# Fitting a nanobody to yeast RAM2

How does a protein grip a helical surface where small hydrophobic patches lie among charged side chains? It must cover the patches without leaving those charges cut off from both water and a partner. That is the problem at this site on RAM2, the alpha subunit of protein farnesyltransferase and geranylgeranyltransferase type 1 from Saccharomyces cerevisiae.

Target: MEEYDYSDVKPLPIETDLQDELCRIMYTEDYKRLMGLARALISLNELSPRALQLTAEIIDVAPAFYTIWNYRFNIVRHMMSESEDTVLYLNKELDWLDEVTLNNPKNYQIWSYRQSLLKLHPSPSFKRELPILKLMIDDDSKNYHVWSYRKWCCLFFSDFQHELAYASDLIETDIYNNSAWTHRMFYWVNAKDVISKVELADELQFIMDKIQLVPQNISPWTYLRGFQELFHDRLQWDSKVVDFATTFIGDVLSLPIGSPEDLPEIESSYALEFLAYHWGADPCTRDNAVKAYSLLAIKYDPIRKNLWHHKINNLN

Starting nanobody: EVQLVESGGGLVQAGGSLRLFCAASGRIFSIYAMAWLRQAPGKRREWVALITSGGSTDYADSVKDRFTISRDNAKNTVSLQMNSLKPEDTAIYFCARDLTYYYDSSGYEFDYWGQGTQVTVSS

Predicted structure:
């Protein structure tokens, strides 16, 4: 850690009418001095090694301040333009950012700053990003900001070659991980211009296998619905998915609608919801959709009964 | 900043043993794969051994069963135990941070290198 001389800098005091970005900060005398120096150097537009170090100290204790991140970016952009080795300079900044990330795993400004660094980088590498992404997903496999950054990387690098296998591995580890299911859809939407019939058939089989393992898991049912909506012109699976989903509800559609006590248990209320949605899209099957929504309202998902009644009312 | 410093080199007779160490700086050491490479006089640098962040290892055929790579994430060190040394093992040995551990690749990609440590095996 380098110590710099700031004796030529007069710290600017904290204003008594604080802005939102400052009003939630606990002020010690040391932190008031750091912020006072930062305000002074920002007003001078000083883009120097001491200013860079000052931003690191402030981020260490107050990582949520957008103004300090923006100032640091301006310093880095200036200093890299003067560097003999721009690639090395920005790689050192990315290493520093990895350390900040480990200390602040829920801070989303880190990922926005990281995008800015990669856009500035003359030779960015997806391989260089993977260790920190793996660590952060392993720590919290549902961290929205880390997943959003990984998706951004796939698009930025135009590189999806590992993403289907990665989503599959995470689903094998935790079949309920909706972030992994969502990332699998992201792959199919973005990775290929043309998806073969073999690939679509294999994907249907993957979805059905995962539903069969845990039929009352909402994630693969939502995924199946989304996959069918997105690719329905090319799928030709309507009877197959209907037959499959029906296996999880038994004979409930052939029974009279009575009191909840008279209706049997079913393996999946999500199967019933999927079928209702599927049948509601075609006037020829509308009566089946109405009955399925009615059964959801009465027994199989009564907490959301007002939603099901609304769905029935909207069928034309 | 990542810095890699090798140590433990020296002169040893054929059939002897030597242990190399690589000290790495920074808290993020544990999330990277690490490798040893070597360069004999007048020859190209060649890969010797790799250890992943999770502890899985791989070796060049020429050193397999004689060399053992290990790591201590608490101390930020990687070591290379070299047994049954041959004159052909004479080289400068380098520690490197390896980016290829996440991909099936015929090529290895390294972003940081140490200065190297000399190993000399006399006949």
């Amino acid at each position: 850690m380098e110590e710099y001389d700031y004796s030529d800098v007069k710290p600017l005091p904290i204003e008594t009418d604080l802005q939102d970005e400052l009003c939630r900060i606990m002020y010690t005398e040391d932190y008031k001095r750091l912020m006072g120096l930062a305000r002074a150097l920002i007003s001078l537009n000083e883009l120097s090694p001491r200013a860079l170090q000052l931003t690191a100290e402030i981020i260490d204790v107050a990582p949520a301040f957008y103004t300090i991140w923006n100032y640091r970016f301006n310093i880095v952009r200036h200093m890299m333009s003067e560097s003999e080795d721009t690639v090395l300079y920005l790689n050192k900044e990315l290493d520093w950012l990895d350390e900040v990330t480990l200390n602040n795993p829920k801070n989303y400004q880190i990922w926005s700053y990281r995008q800015s660094l990669l856009k500035l980088h003359p030779s960015p590498s997806f391989k260089r990003e993977l260790p920190i992404l793996k660590l952060m997903i392993d720590d919290d496999s549902k961290n929205y900001h880390v997943w959003s950054y990984r998706k951004w990387c796939c698009l930025f690098f135009s590189d999806f070659q590992h993403e289907l296998a990665y989503a599959s591995d995470l689903i094998e580890t935790d079949i309920y991980n909706n972030s992994a299911w969502t990332h699998r859809m992201f792959y199919w939407v973005n990775a290929k211009d043309v998806i073969s019939k073999v690939e679509l058939a294999d994907e249907l089989q993957f979805i059905m296998d995962k539903i069969q393992l845990v039929p009352q898991n909402i994630s693969p049912w939502t995924y199946l619905r989304g996959f069918q909506e997105l690719f329905h012109d090319r799928l030709q699976w309507d009877s197959k998915v209907v037959d499959f989903a029906t296996t999880f509800i038994g004979d409930v559609l052939s029974l009279p609608i009575g009191s909840p006590e008279d209706l049997p248990e079913i393996e999946s209320s999500y199967a019933l919801e999927f079928l209702a949605y599927h049948w509601g899209a075609d006037p020829c099957t509308r009566d089946n959709a109405v009955k399925a929504y009615s059964l959801l309202a009465i027994k199989y998902d009564p907490i959301r009964k007002n939603l099901w009644h609304h769905k029935i009312n909207n069928l034309n | 900043e990542v810095q890699l410093v090798e140590s433990g080199g020296g002169l040893v007779q054929a059939g002897g043993s030597l242990r190399l160490f690589c000290a790495a700086s920074g808290r993020i050491f544990s999330i990277y794969a690490m490798a040893w490479l070597r360069q004999a006089p007048g020859k190209r640098r060649e890969w010797v051994a790799l250890i992943t962040s999770g502890g899985s290892t791989d070796y060049a055929d020429s050193v397999k069963d004689r060399f053992t790579i290990s790591r201590d994430n608490a101390k930020n060190t990687v070591s290379l135990q070299m047994n049954s040394l041959k004159p052909e093992d004479t080289a400068i040995y380098f520690c490197a941070r390896d980016l290829t551990y996440y991909y099936d690749s015929s090529g290895y990609e390294f972003d940081y290198w140490g200065q190297g440590t000399q190993v000399t095996v006399s006949s």

All structures and binding effects here are computed, not measured. Numbering is sequential along each chain. Each round makes substitutions in the incumbent, the best binder so far.

## Round 1

Do the CDR1 substitutions R27F, I28L and Y32F tighten binding?

Prediction: No, it is equally poor. The loop becomes more hydrophobic, but neither design can be placed reliably on RAM2, so there are no contacts to compare. The starting design stays.

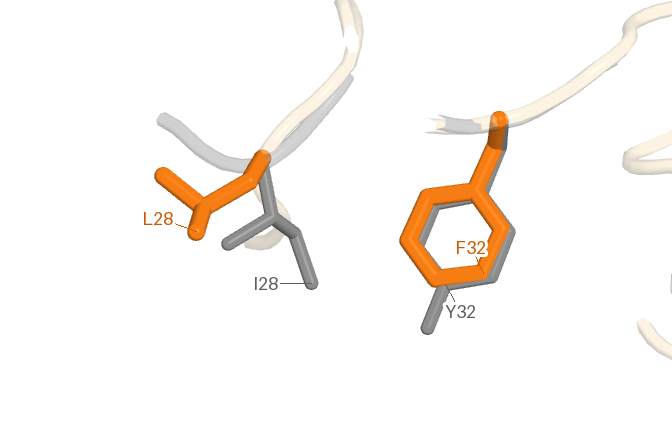
I28L and Y32F, with the old binder overlaid on the new pose: old side chains are gray, new ones orange, and no target residue (otherwise blue) is near enough to draw. Dashes in these pictures mark polar contacts in a single prediction; the description keeps to bonds found in a majority of the models.

## Round 2

Does the variant with I28L and D58Y bind more tightly than the incumbent?

Prediction: No, just as poorly. Reshaping a CDR1 side chain and removing a CDR2 charge leaves the pose uncertain. Neither substitution is kept.

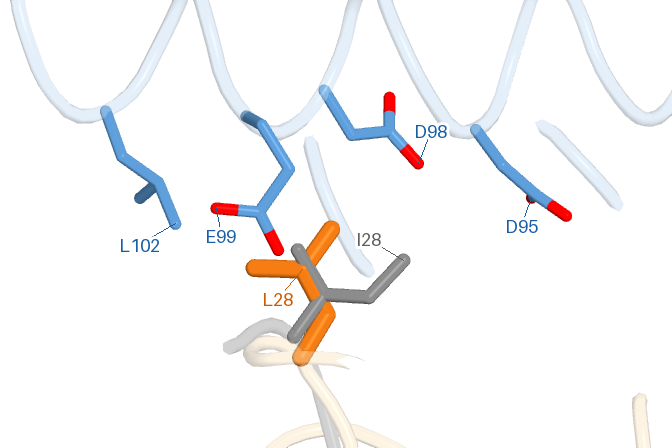
I28L with target Asp95, Asp98, Glu99 and Leu102.

## Round 3

Is R27T with Y112H an upgrade or a downgrade?

Prediction: Neither; a sideways move. These CDR1 and CDR3 changes yield no dependable pose, and the starting design remains.

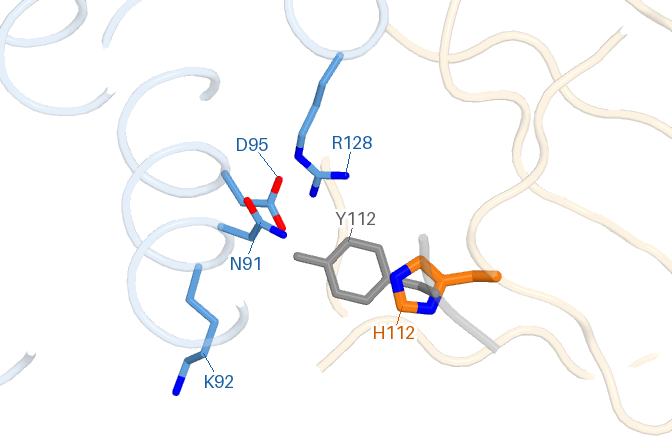
Y112H with target Asn91, Lys92, Asp95 and Arg128.

## Round 4

Does I28L with Y101T make a tighter or a looser binder?

Prediction: Far tighter. A clear pose emerges, with binder Leu28 against target Asp98 and Leu102, while Thr101 in CDR3 makes no lasting contact.

Leucine against leucine is a natural fit, yet I28L brings no rescue in rounds 1 and 2. Removing the bulky tyrosine may let CDR3 settle, although Y101T is never tested alone. Both substitutions carry forward.

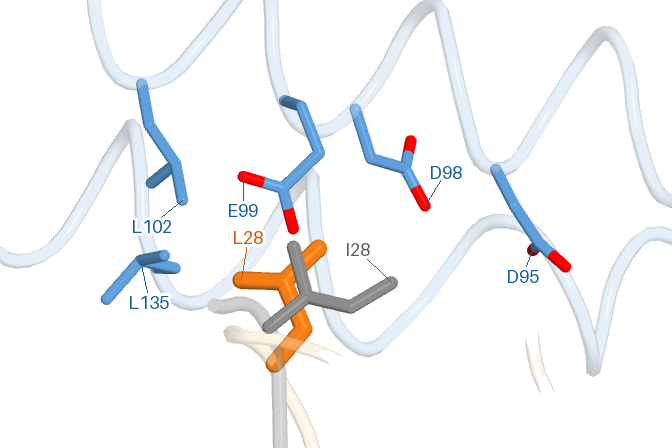
I28L with target Asp95, Asp98, Glu99, Leu102 and Leu135.

## Round 5

Good or bad for binding: R27F?

Prediction: Bad. Binder Arg27 forms a salt bridge and a backbone hydrogen bond with target Glu99, touches Leu102 and hydrogen-bonds to Asn103. With phenylalanine, the pose becomes uncertain. This incumbent seems to rely on arginine's polar contacts, and it stays.

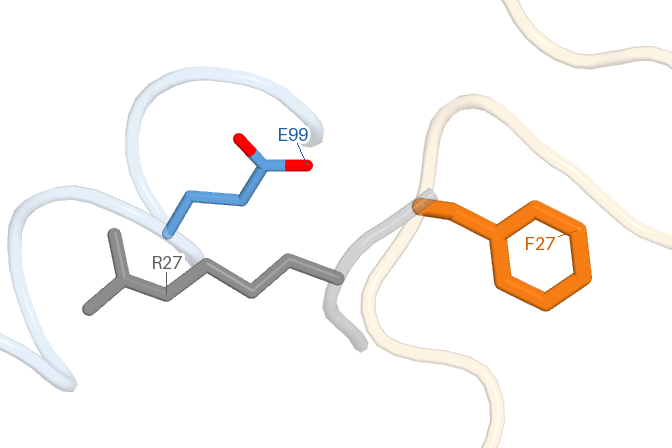
R27F with target Glu99, the old binder overlaid on the new pose.

## Round 6

Do R27F, T52R and D58Y together tighten binding?

Prediction: No; binding is far weaker. Arg27 is removed again, and no reliable pose survives. Binder Thr52 and Asp58 have no regular target contacts to lose, so the larger drop is unexplained. All three are discarded.

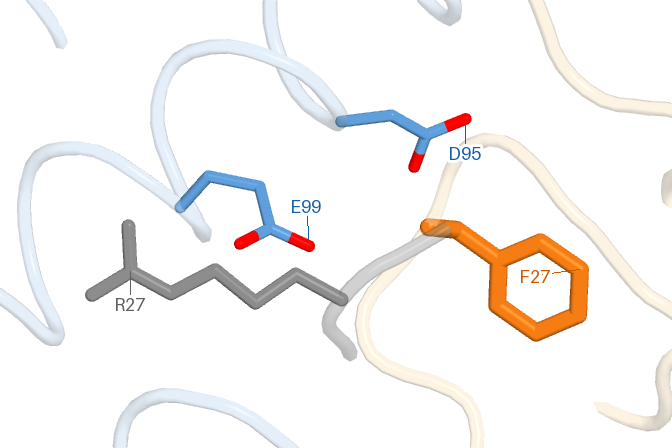
R27F with target Asp95 and Glu99, the old binder overlaid on the new pose.

## Round 7

Does the variant with Y32W, T52R and G54E bind more tightly than the incumbent?

Prediction: Yes, more tightly. Where binder Tyr32 rests on target Pro131, Trp32 also covers Arg128. The new CDR2 residues make no lasting contact. Binder Arg27 lets go of target Leu102 and Asn103, and binder Tyr112 loses its hydrogen bond to Arg128.

Tryptophan's broader ring plausibly helps by spanning proline and arginine, but the gain belongs to the trio, and all three are kept.

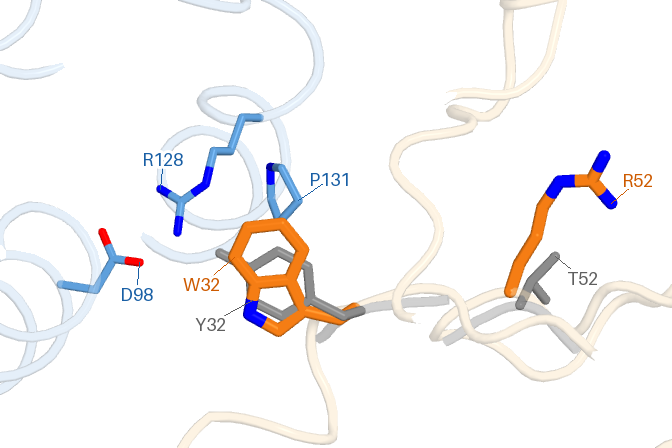
Y32W and T52R with target Asp98, Arg128 and Pro131.

## Round 8

Is L99D an upgrade or a downgrade?

Prediction: A large downgrade. Leu99 in CDR3 lies against target Lys127 and Arg128; with aspartate, the binder has no convincing placement. Why would an acid fail beside two bases? Their side chains have long hydrocarbon stems, which leucine probably covers and a short, charged aspartate cannot. Leu99 stays.

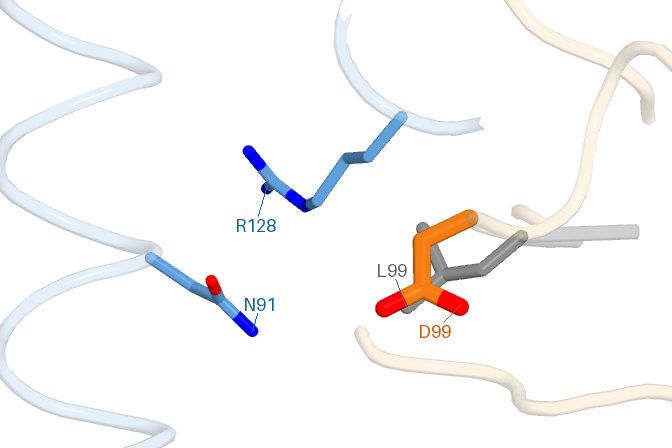
L99D with target Asn91 and Arg128, the old binder overlaid on the new pose.

## Round 9

Does R27F with S106L make a tighter or a looser binder?

Prediction: Neither; affinity roughly matches the incumbent's. Binder position 27 trades its salt bridge with target Glu99 for packing on Asp95, and position 106 loses a glancing touch on Lys127. Binder Glu1 loses its salt bridge to target Lys92, while binder Ile31 and Glu109 gain packing that may compensate. Neither substitution is kept.

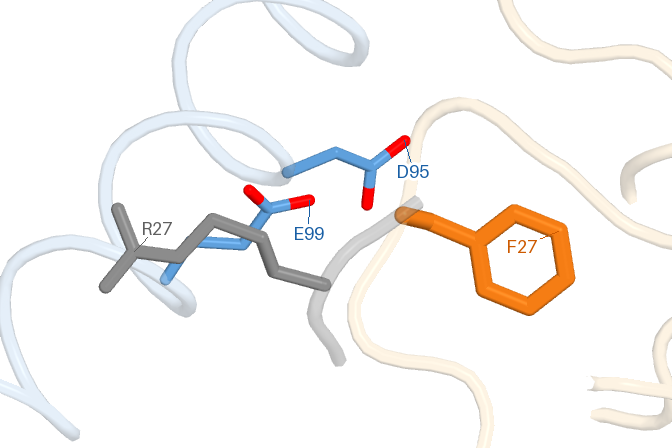
R27F with target Asp95 and Glu99, the old binder overlaid on the new pose.

## Round 10

Good or bad for binding: D58Y, T100V and Y108T?

Prediction: Good. CDR3 positions 100 and 108, previously without steady partners, now graze target Lys127, and Val100 also brushes Leu130. Position 58 remains unengaged. Binder Thr101 gains packing on Lys127, and Arg27 recovers target Leu102 and Asn103.

Such light direct contacts suggest an indirect benefit, perhaps better seated loops. All three carry forward, their separate contributions unknown.

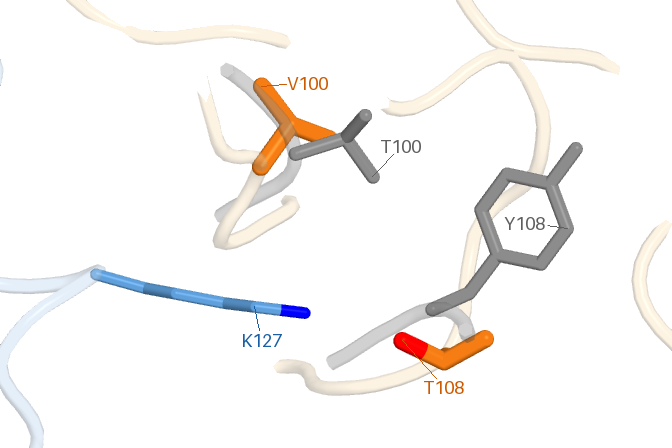
T100V and Y108T with target Lys127.

## Round 11

On this new incumbent, do R27F and S106L tighten binding?

Prediction: No, it is essentially unchanged. Phe27 meets target Asp95 instead of Glu99, Leu102 and Asn103, and position 106 has no steady partner either way. Binder Thr101 and Glu109 lose hydrogen bonds to target His162 and Ser125, respectively, perhaps offset by new packing from binder Val2, Ile31 and Tyr102. The incumbent holds.

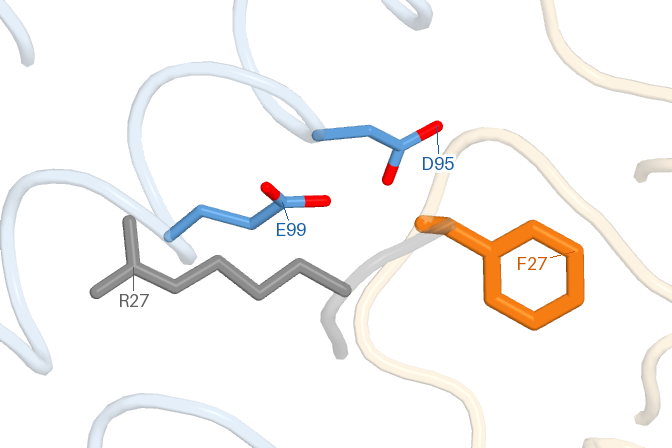
R27F with target Asp95 and Glu99, the old binder overlaid on the new pose.

## Round 12

Does the variant with S30K and V100T bind more tightly than the incumbent?

Prediction: No, less tightly. Binder position 30 makes no lasting contact before or after, and position 100 loses its light touch on target Lys127 and Leu130. The bonds to His162 and Ser125 also go, but round 11 tolerates that. Valine may help seat CDR3, though the added lysine could share the blame. Both substitutions are dropped.

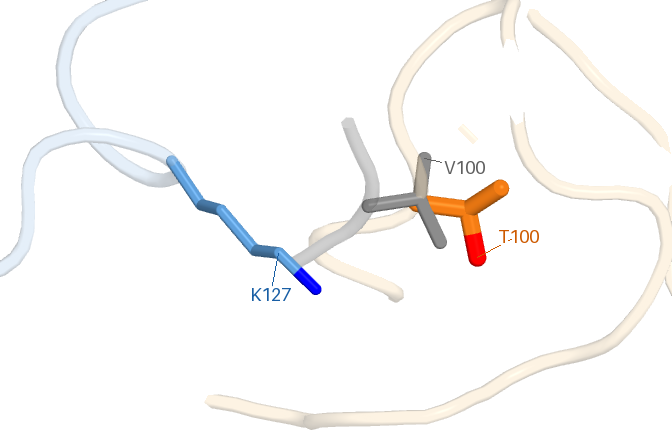
V100T with target Lys127.

## Round 13

Is R27F with W32F an upgrade or a downgrade?

Prediction: A large downgrade. Binder Phe32 keeps target Pro131 but loses Arg128, and Phe27 only grazes Asp95 and Glu99. The pose shifts, moving binder Thr101 from target Lys127 and His162 to Pro131. Since round 11 tolerates R27F alongside S106L, the smaller ring at 32 is the likelier cause, alone or in combination. The incumbent stays.

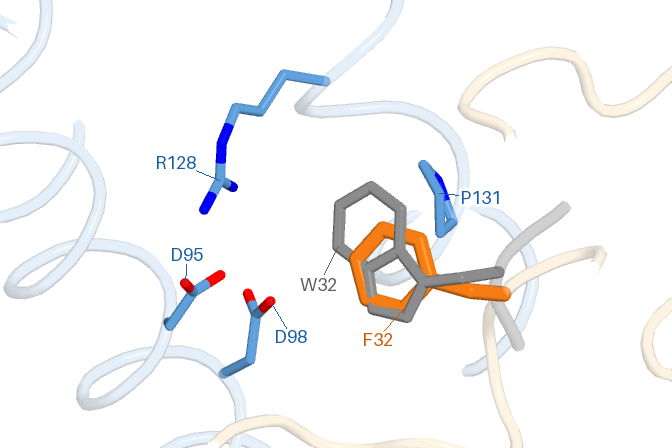
W32F with target Asp95, Asp98, Arg128 and Pro131.

## Round 14

Do R27F, S30K and V100T make a tighter or a looser binder?

Prediction: Slightly looser. Binder Phe27 moves to target Asp95, Lys30 now reaches Leu102, and Thr100 lacks valine's light contacts. Binder Thr101 loses target His162, and binder Asp104 loses its salt bridge to Lys127. New packing by Lys30 and Ile31 may soften the loss relative to round 12. None is kept.

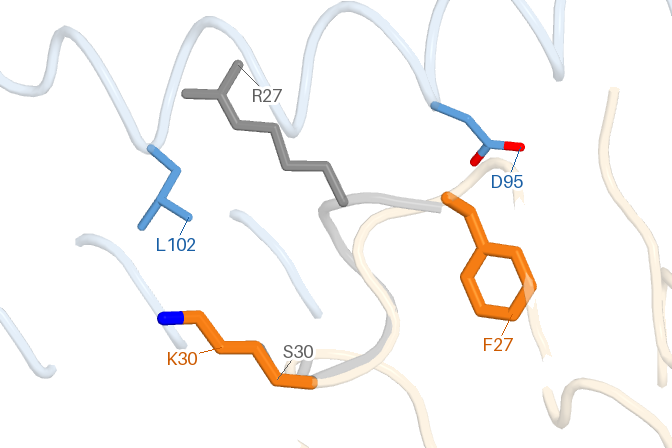
R27F and S30K with target Asp95 and Leu102, the old binder overlaid on the new pose.

## What does RAM2 want from a binder?

The best design comes from round 10 and is predicted to bind far better than the start. It carries I28L, Y32W, T52R, G54E, D58Y, T100V, Y101T and Y108T.

Final nanobody: EVQLVESGGGLVQAGGSLRLFCAASGRLFSIWAMAWLRQAPGKRREWVALIRSEGSTYYADSVKDRFTISRDNAKNTVSLQMNSLKPEDTAIYFCARDLVTYYDSSGTEFDYWGQGTQVTVSS

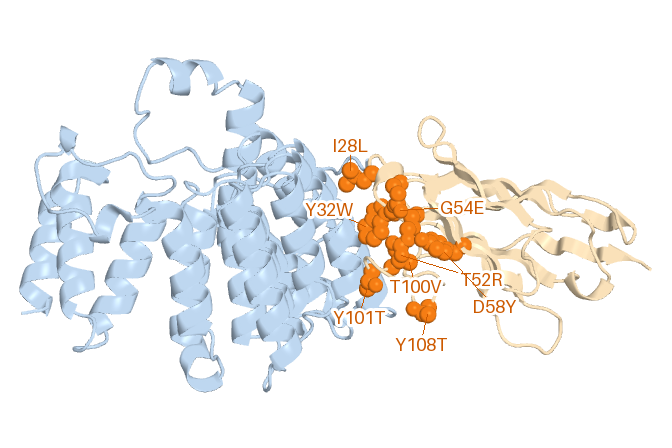
The final complex, with RAM2 pale blue, the binder pale orange and substituted side chains as orange spheres.

The predictions favor a hydrophobic core: binder Leu28 against target Asp98, Ile31 on Pro131 and Leu135, Trp32 across Arg128 and Pro131, and Leu99 on Arg128. Nearby they favor compact side chains, valine at 100 and threonine at 101, the latter hydrogen-bonding to target His162.

Polar partners surround that core in the model, though their individual value is untested. Binder Glu1, Arg97, Asp104 and Asp111 pair with target Lys92, Asp95, Lys127 and Arg128, respectively, and binder Tyr102 and Tyr112 hydrogen-bond to target Asp169 and Asp95.

At binder position 27, the predictions make arginine the safer choice, tolerating phenylalanine only in some combinations. They argue against aspartate at 99, however inviting the neighboring charges look, and, less directly, against a smaller ring at 32 or tyrosine at 101.